Designing a minibinder for a SpaA-like prealbumin fold domain

The target is a SpaA-like prealbumin fold domain-containing protein from Eubacteriales.

Target sequence: MKIKIDDNLSAKESFIEDEDILNNDFDIDNKDNEAAGTIEVIVKLGNYNGANLKGAKVNLYLLQGISPKLKQSKLTDDDGKVVFDNLDNGCYRVISIVDRKYFEKPIYHTWNEFTVDDENKSTKIIVINRLKTVKK

Starting minibinder sequence: NSELKAFLRLGIEALRESEVGQSIFTAQAIIAELAENKYDFSDEETKSLLKELATVLSEKKTGDEEDKEELIEMIKSFLKEFFGEEENQ

Computed backbone of the complex, before any changes:
């Protein structure tokens, strides 16, 4: 579904037009099949209704051939979020990194892998981290 | 109430042993758990554990001292809230 928002659209195109009026290919790169992929990761405490956790380490791997390749490693922001954007088509895996001595194994609410392709450009992955407590 | 103390002891140990760069995350996980569950902090041992948590955090090298101080102030606020509620009644 595509919704046209006037203020959003006009501001972006105006800026691009000013800088590279001389050619349409200026730095667009003609990324015809690279409507770039995006994976948003939110890290939560305890369960998926829990508090968003800042500073959580999240790794993004590209699944290729024999072994996954680490592409990016980021820490969640004040809203407990990491955004991996500008992703080429391919199959990716997200891993939340915790010290297993004190944290339970991360729980992914449904999946932690996502294939970026022409039909599926974005997803949201929710990771739940839990401290080991007396309740375990 | 014994569950809170056990959690605090585990959290203190986790923070004390946390890797460089993960102390803020670890501290925030502990503090968020405390904030979300409305525990009773009136017990003297619990207050002592909260003070120990703040001390351990203050001693960690974090690379972001502003975040560290902010989290320490949140721990202190749990102690201040007890004093406020005790005064209310």
């Amino acid at each position: 579904m595509k919704i046209k928002i006037d203020d959003n659209l006009s501001a972006k195109e105006s800026f691009i037009e000013d800088e590279d009026i001389l050619n349409n290919d200026f730095d667009i790169d003609n990324k015809d099949n690279e409507a770039a992929g995006t994976i948003e990761v939110i890290v939560k405490l305890g369960n998926y209704n829990g508090a968003n956790l800042k500073g959580a380490k999240v790794n993004l791997y590209l699944l290729q051939g024999i072994s996954p390749k680490l592409k990016q490693s980021k820490l969640t922001d004040d809203d407990g979020k990491v955004v991996f954007d500008n992703l080429d088509n391919g199959c990716y895996r997200v891993i939340s990194i915790v010290d297993r001595k004190y944290f339970e194994k991360p729980i992914y609410h449904t999946w932690n892998e996502f294939t970026v392709d022409d039909e599926n450009k974005s997803t949201k992955i929710i990771v739940i981290n839990r401290l080991k407590t007396v309740k375990k | 109430n014994s569950e809170l103390k056990a959690f605090l002891r585990l959290g203190i140990e986790a923070l004390r042993e946390s890797e460089v760069g993960q102390s803020i995350f670890t501290a925030q996980a502990i503090i968020a758990e405390l904030a979300e569950n409305k525990y009773d902090f009136s017990d003297e041992e619990t207050k002592s554990l909260l003070k120990e948590l703040a001390t351990v955090l203050s001693e960690k090298k974090t690379g972001d001292e502003e975040d560290k101080e902010e989290l320490i102030e949140m721990i202190k606020s749990f102690l201040k809230e007890f004093f406020g509620e005790e005064e209310n009644q």

All structures here, and all judgments of whether a mutation strengthens, weakens or preserves binding, are computed rather than measured.

1. F25M replaces a phenylalanine in the binder's second helix whose ring rests against the target's Leu53, Gly55, Ala56, Val98, Phe103 and Asn129. Predicted binding is much weaker, so the starting sequence remains the working design. Methionine keeps most of these neighbors but loses Val98 and Asn129. Although it is also hydrophobic, its slender, flexible chain probably cannot cover this largely nonpolar patch as a broad ring does.

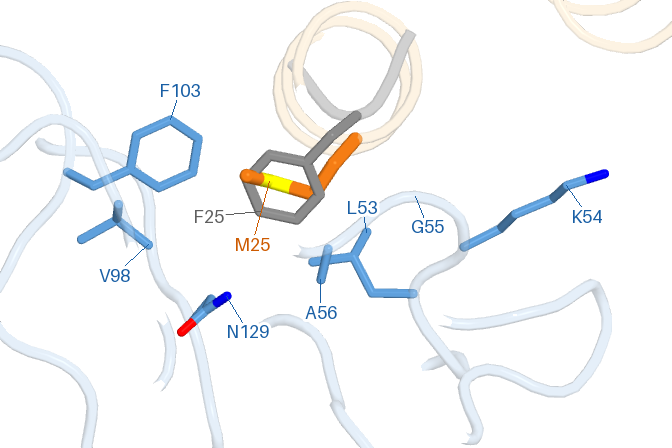
F25M, with the old side chain in gray, the new one in orange and target residues, including Leu53, Val98, Phe103 and Asn129, in blue. Only one of the repeated predictions is pictured each time, with dashes for its possible hydrogen bonds; the discussion ignores those that don't recur across predictions.

2. E17R reverses a charge in the first helix, where Glu17 forms a salt bridge with the target's Lys101 and both hydrogen-bonds to and leans on its Tyr102. The variant ranks worse and is dropped. Arginine still lies against Tyr102, but the hydrogen bond is gone and a positive charge now sits near Lys101. Trading attraction for repulsion is a likely cause of the decline.

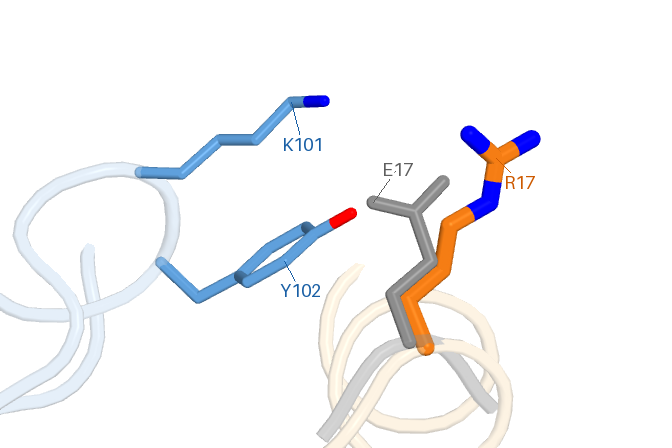
E17R beside the target's Lys101 and Tyr102.

3. A14D puts a carboxylate in place of the small methyl group with which the first helix meets the target's Tyr102. It comes out far behind in the prediction and is not kept. No reliable bound arrangement emerges, so the new contacts are unknown. Aspartate may be too large for such a close approach, and shielding its charge from water could add to the cost.

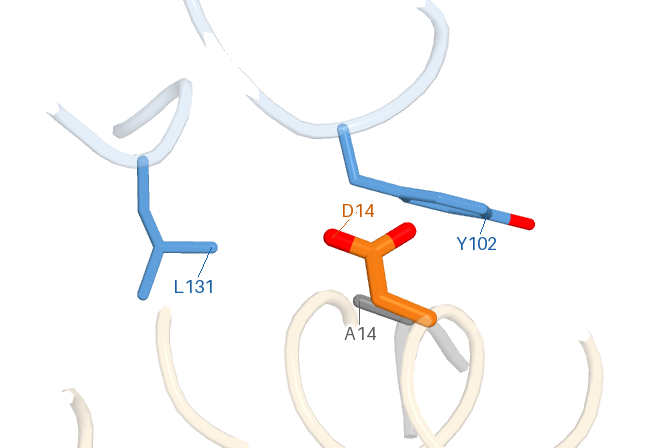
A14D laid onto the earlier design's pose, with the target's Tyr102 and Leu131.

4. E13Y changes another first-helix neighbor of the target's Tyr102, a glutamate that lies along the ring and hydrogen-bonds to it. The variant ranks far worse, leaving the working design unchanged. Its placement on the target is too uncertain to interpret. Aromatic rings can stack favorably, but only with the right room and angle, and a bulky, rigid tyrosine may find neither here.

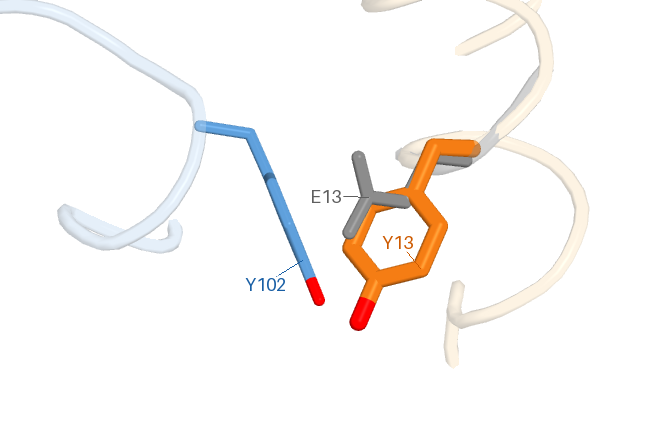
E13Y near the target's Tyr102.

5. F25Q substitutes a polar amide for the ring that spans the target's Leu53, Val98, Phe103 and their neighbors. Predicted binding is far weaker, and the mutation is discarded. The model no longer settles on a convincing complex. Glutamine presumably shares methionine's shortage of flat surface, while also bringing a group that needs hydrogen-bond partners into mostly greasy surroundings.

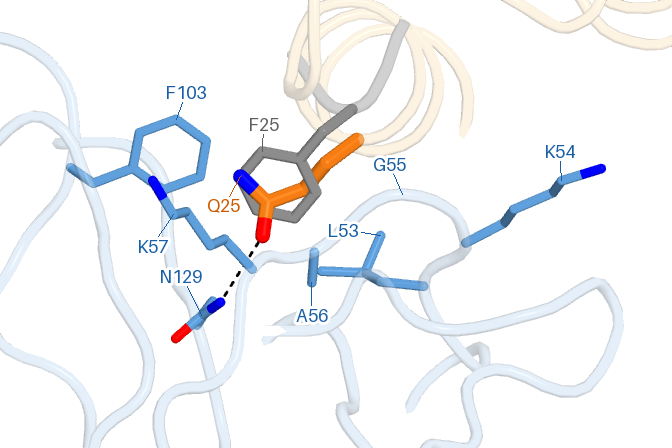
F25Q among target residues including Leu53, Ala56, Phe103 and Asn129.

6. A14I gives the alanine facing the target's Tyr102 a larger, branched hydrocarbon side chain. This variant falls far behind the working design in the prediction and is set aside. It too lacks a dependable docked structure. Since charged aspartate and nonpolar isoleucine both fare badly, size is the simplest shared explanation: the helix seems to pass too close to Tyr102 for much more than a methyl group.

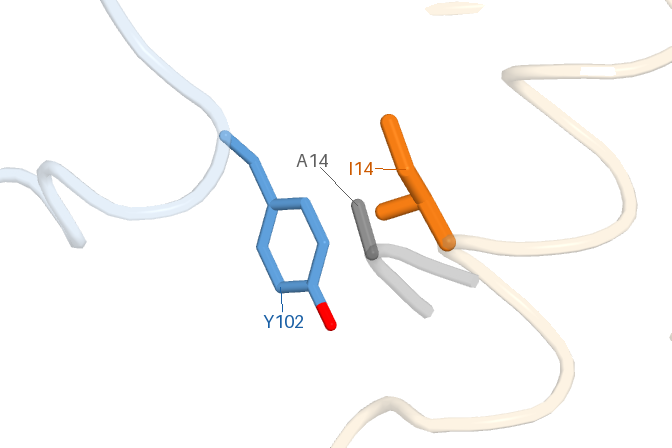
A14I facing the target's Tyr102.

7. G21D adds an acidic side chain in the loop between the binder's first two helices, where glycine makes no consistent contact with the target. Predicted binding is stronger, and this variant becomes the working design. Asp21 forms a salt bridge with Lys57, on a strand of the target. The gain plausibly comes from pairing with that charge without giving up an existing contact, though replacing a flexible glycine might also steady the loop.

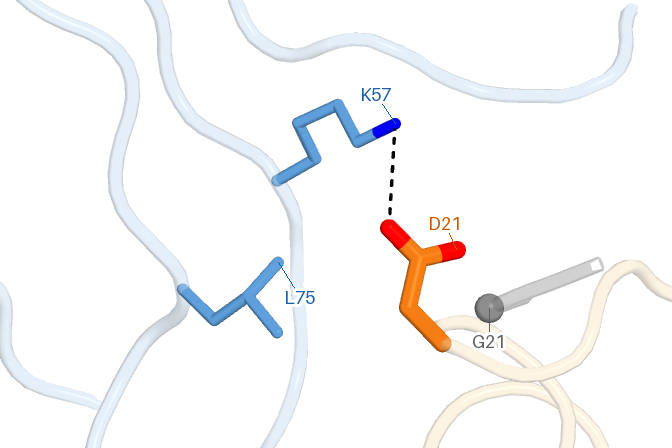
G21D with the target's Lys57 and Leu75.

8. F25M is now made with Asp21 present, again removing the ring that reaches from the target's Leu53 to its Val98 and Asn129. It ranks worse than the working design, so Phe25 stays. Methionine once more misses Val98 and Asn129, while the binder's Ala29 picks up a contact with the target's Leu45. The setback is milder than before, but the extra contact apparently cannot make up for the ring.

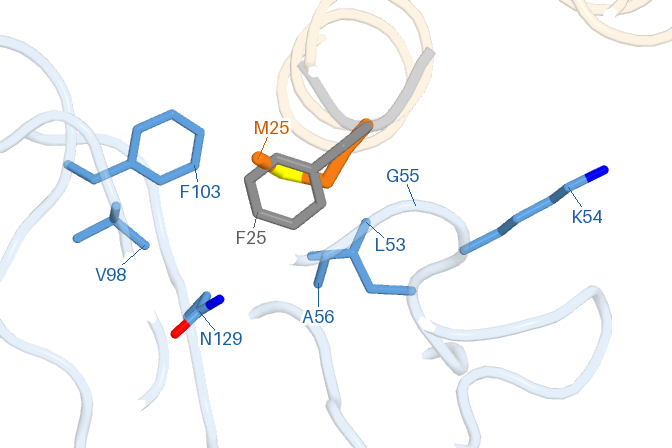
F25M in the design carrying Asp21, with target residues including Leu53, Val98, Phe103 and Asn129.

9. Q22F alters the loop residue next to Asp21, a glutamine that hydrogen-bonds to the backbone of the target's Gly55. The prediction puts the variant far behind, and it goes no further. Phenylalanine settles against the target's Lys57 and Ile97 but cannot make the hydrogen bond, and the binder's Leu10 loses touch with the target's Lys132. That distant loss suggests the ring shifts the way the binder sits, in addition to removing a polar link to the strand.

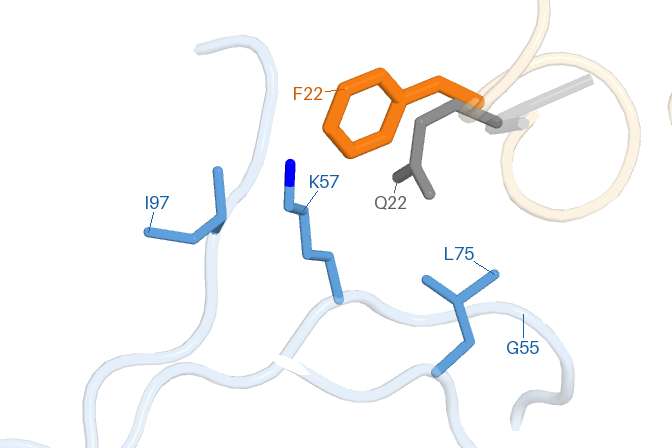
Q22F with the target's Gly55, Lys57, Leu75 and Ile97.

10. T26S removes a methyl group from a second-helix threonine that only grazes the target's Phe103. Predicted binding weakens sharply, and the working design keeps its threonine. The variant has no trustworthy position on the target, and so slight an original contact does not explain so large an effect. The methyl may help organize the packing around the binder's neighboring Phe25, but that is conjecture.

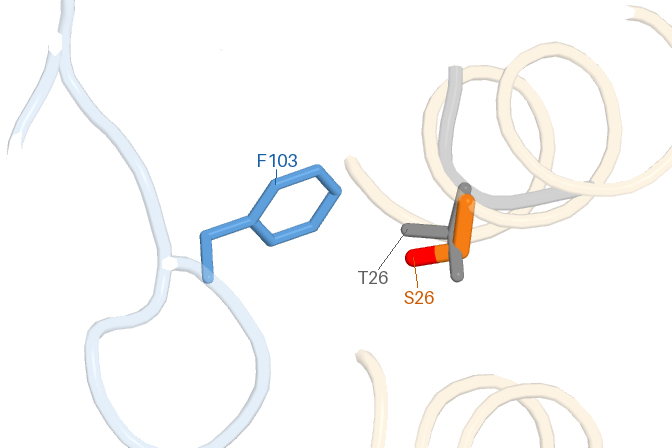
T26S next to the target's Phe103.

11. Q28S shortens a second-helix glutamine that lies against the target's Leu53 and Lys54 and hydrogen-bonds to the Lys54 backbone. The variant ranks about level with the working design and is not adopted. Serine only brushes those residues, and the hydrogen bond disappears. Perhaps water can replace that bond at little cost, a reminder that a well-formed contact need not contribute much.

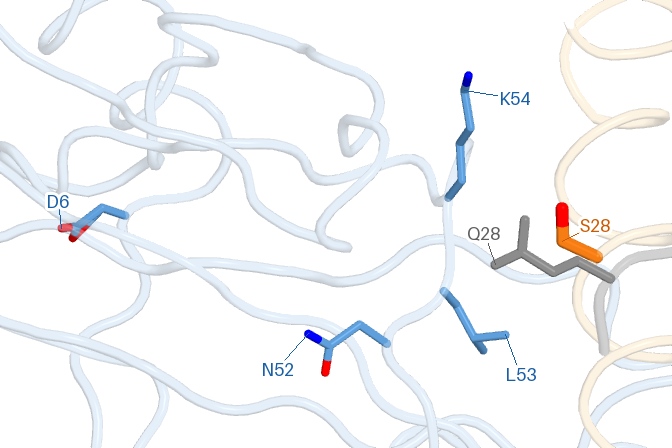
Q28S near the target's Asn52, Leu53 and Lys54.

12. F7S exchanges a first-helix phenylalanine, which rests on the target's Leu131, for a small polar residue. It ranks much worse, so Phe7 is retained. The prediction cannot place this binder with any assurance. Serine would probably leave a gap over the nonpolar leucine, and losing the ring might also loosen the binder's own helical packing.

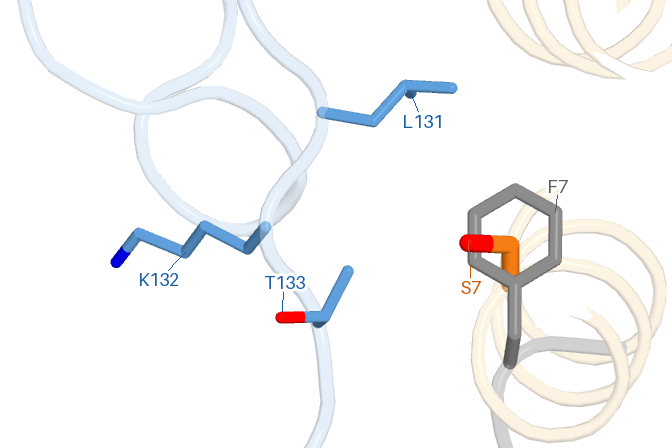
F7S with the target's Leu131, Lys132 and Thr133.

13. A32N enlarges a second-helix alanine that just reaches the target's Leu45 and Ala51. Predicted binding is essentially unchanged, and the working design stays as it is. Asparagine makes firmer contact with Leu45, so there seems to be spare room here. A polar amide is a poor partner for leucine, however, which may be why the closer fit earns nothing.

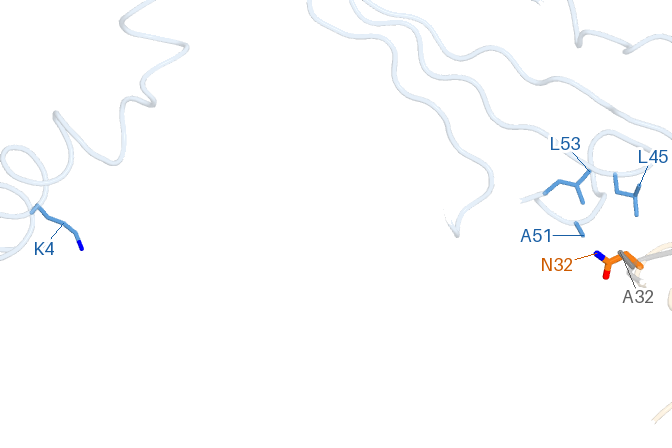
A32N near the target's Leu45, Ala51 and Leu53.

14. A6G strips the methyl group from an alanine early in the first helix that touches the target's Val134. The variant comes out roughly even in the prediction and is not carried forward. Glycine keeps only a faint contact with the valine. This small interaction appears to be peripheral, and even glycine's tendency to destabilize helices has no clear effect on the ranking.

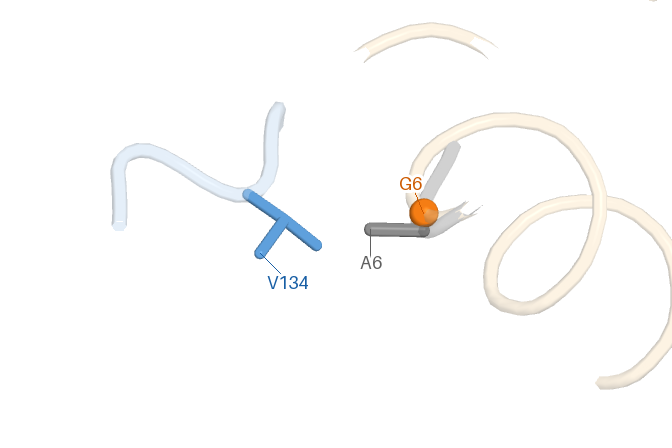
A6G opposite the target's Val134.

15. A32L places a larger nonpolar side chain where alanine skims the target's Leu45 and Ala51. It comes out ahead in the prediction, and the working design now carries G21D/A32L. Leucine itself makes only glancing contact with the target's Leu45, Ala51, Asn52 and Leu53. Elsewhere, the binder's Thr26 presses more closely on the target's Phe103 and its Glu33 gains a salt bridge with Arg130, while its Gln28 draws away from Leu53. Asparagine touches Leu45 more firmly without any benefit, so leucine probably helps indirectly, by stabilizing or reseating the second helix.

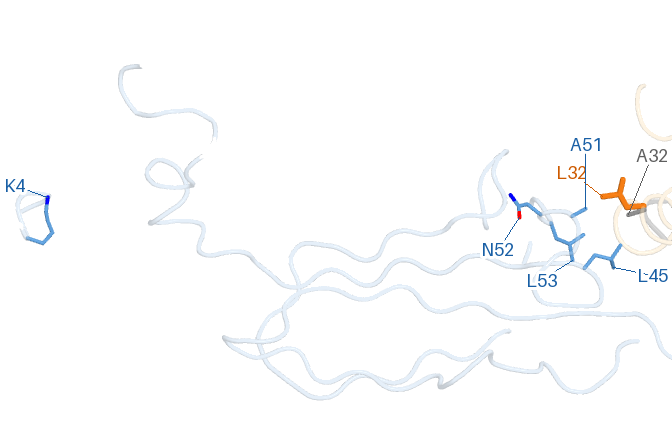
A32L with the target's Leu45, Ala51, Asn52 and Leu53.

16. L10W introduces a bulky indole at a first-helix leucine that sits against the target's Tyr102 and Lys132. Predicted binding is much weaker, and Leu10 remains. Tryptophan keeps those neighbors and adds the target's Leu131 and Val134, while the binder's Gln28, Leu32 and Glu33 gain packing too. However, its Glu13 loses hold of Tyr102 and its Gln22 no longer hydrogen-bonds to Gly55. The large ring likely wedges the binder into a poorer orientation, so touching more of the target does not mean fitting it better.

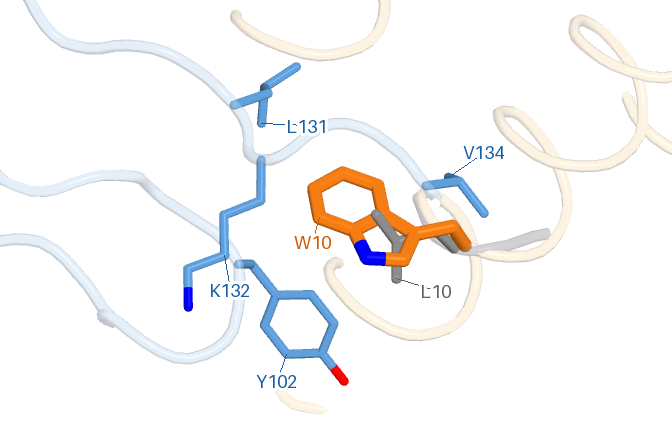
L10W, with the old binder laid onto the new pose, beside the target's Tyr102, Leu131, Lys132 and Val134.

17. E13M swaps the glutamate that lines and hydrogen-bonds to the target's Tyr102 for an uncharged chain of similar length. The ranking hardly moves, and the working design keeps Glu13. Methionine still lies along Tyr102 without the hydrogen bond, and the binder's Glu36 loses its bond to the backbone of the target's Ala51. Taken with the earlier tyrosine variant, this suggests that a slim, flexible shape matters more at position 13 than charge or hydrogen bonding.

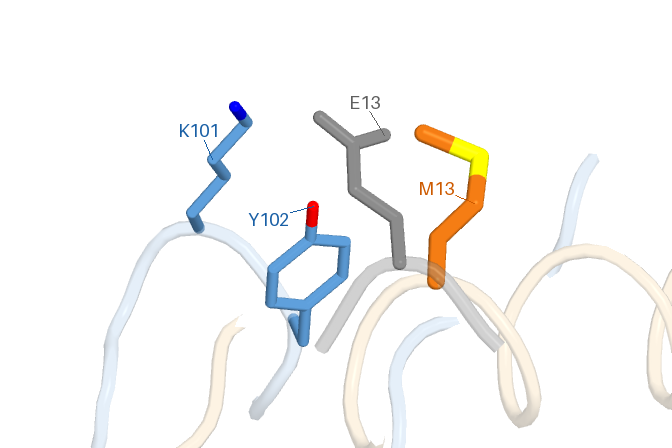
E13M with the target's Lys101 and Tyr102.

18. F25M is made in the G21D/A32L design, where the ring still covers the patch around the target's Leu53, Val98, Phe103 and Asn129. The variant comes out behind in the prediction and is not kept. Val98 and Asn129 again fall out of reach. The binder's Gln28 and Leu32 move closer to the target's Leu53 and Leu45, respectively, but its Gln22, Glu33 and Glu36 lose their polar links to Gly55, Arg130 and Ala51. The same loss of reach in every background points to the ring's shape as the reason phenylalanine is preferred.

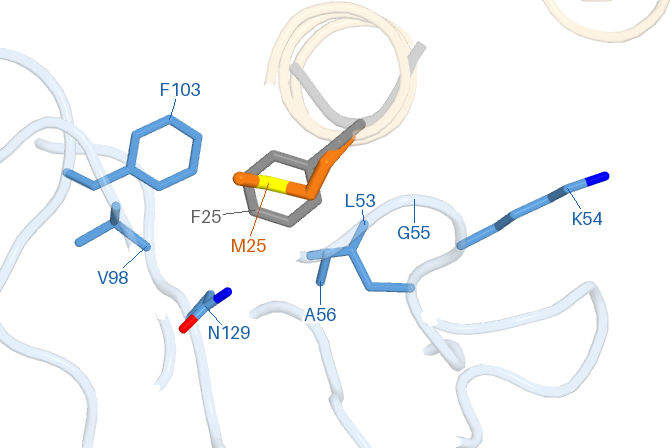
F25M in the G21D/A32L design, with target residues including Leu53, Val98, Phe103 and Asn129.

The best design overall is G21D/A32L, which ranks far better than the starting sequence and has a confidently predicted interface.

Final sequence: NSELKAFLRLGIEALRESEVDQSIFTAQAIILELAENKYDFSDEETKSLLKELATVLSEKKTGDEEDKEELIEMIKSFLKEFFGEEENQ

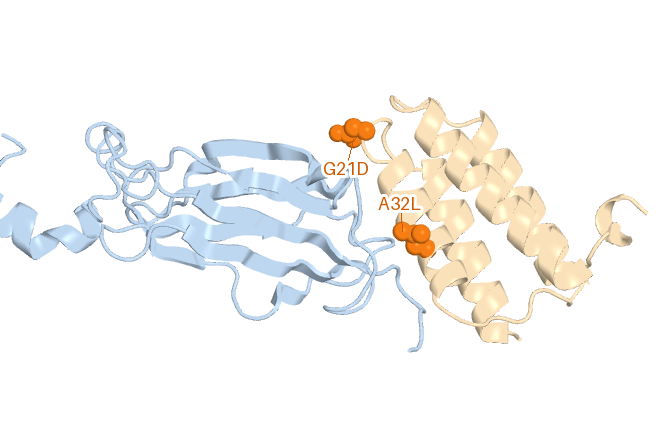
The whole final complex, with the target in pale blue, the binder in pale orange and the side chains changed by G21D/A32L as orange spheres.

The predictions favor an interface carried by the binder's first two helices. On the second, position 25 calls for phenylalanine over the target's Leu53, Val98 and Phe103, with Thr26 preferred to serine beside it. On the first, Phe7 covers the target's Leu131, while the area around its Tyr102 suits a medium-sized leucine at 10, a slim chain at 13, a small alanine at 14 and a glutamate at 17 that pairs with Lys101.

Around this core, the predictions favor Gln22 bonding to the target's Gly55 backbone, aspartate at 21 and leucine at 32. Neither of the last two is among the firm contacts in the final model, so the salt bridge to Lys57 may not persist and both could act partly indirectly. Positions 6 and 28 tolerate smaller side chains.

The changes to avoid, by these predictions, are removing the rings at 7 and 25, trimming Thr26, enlarging Ala14, placing a positive charge near the target's Lys101, and crowding positions 10, 13 or 22 with aromatic side chains.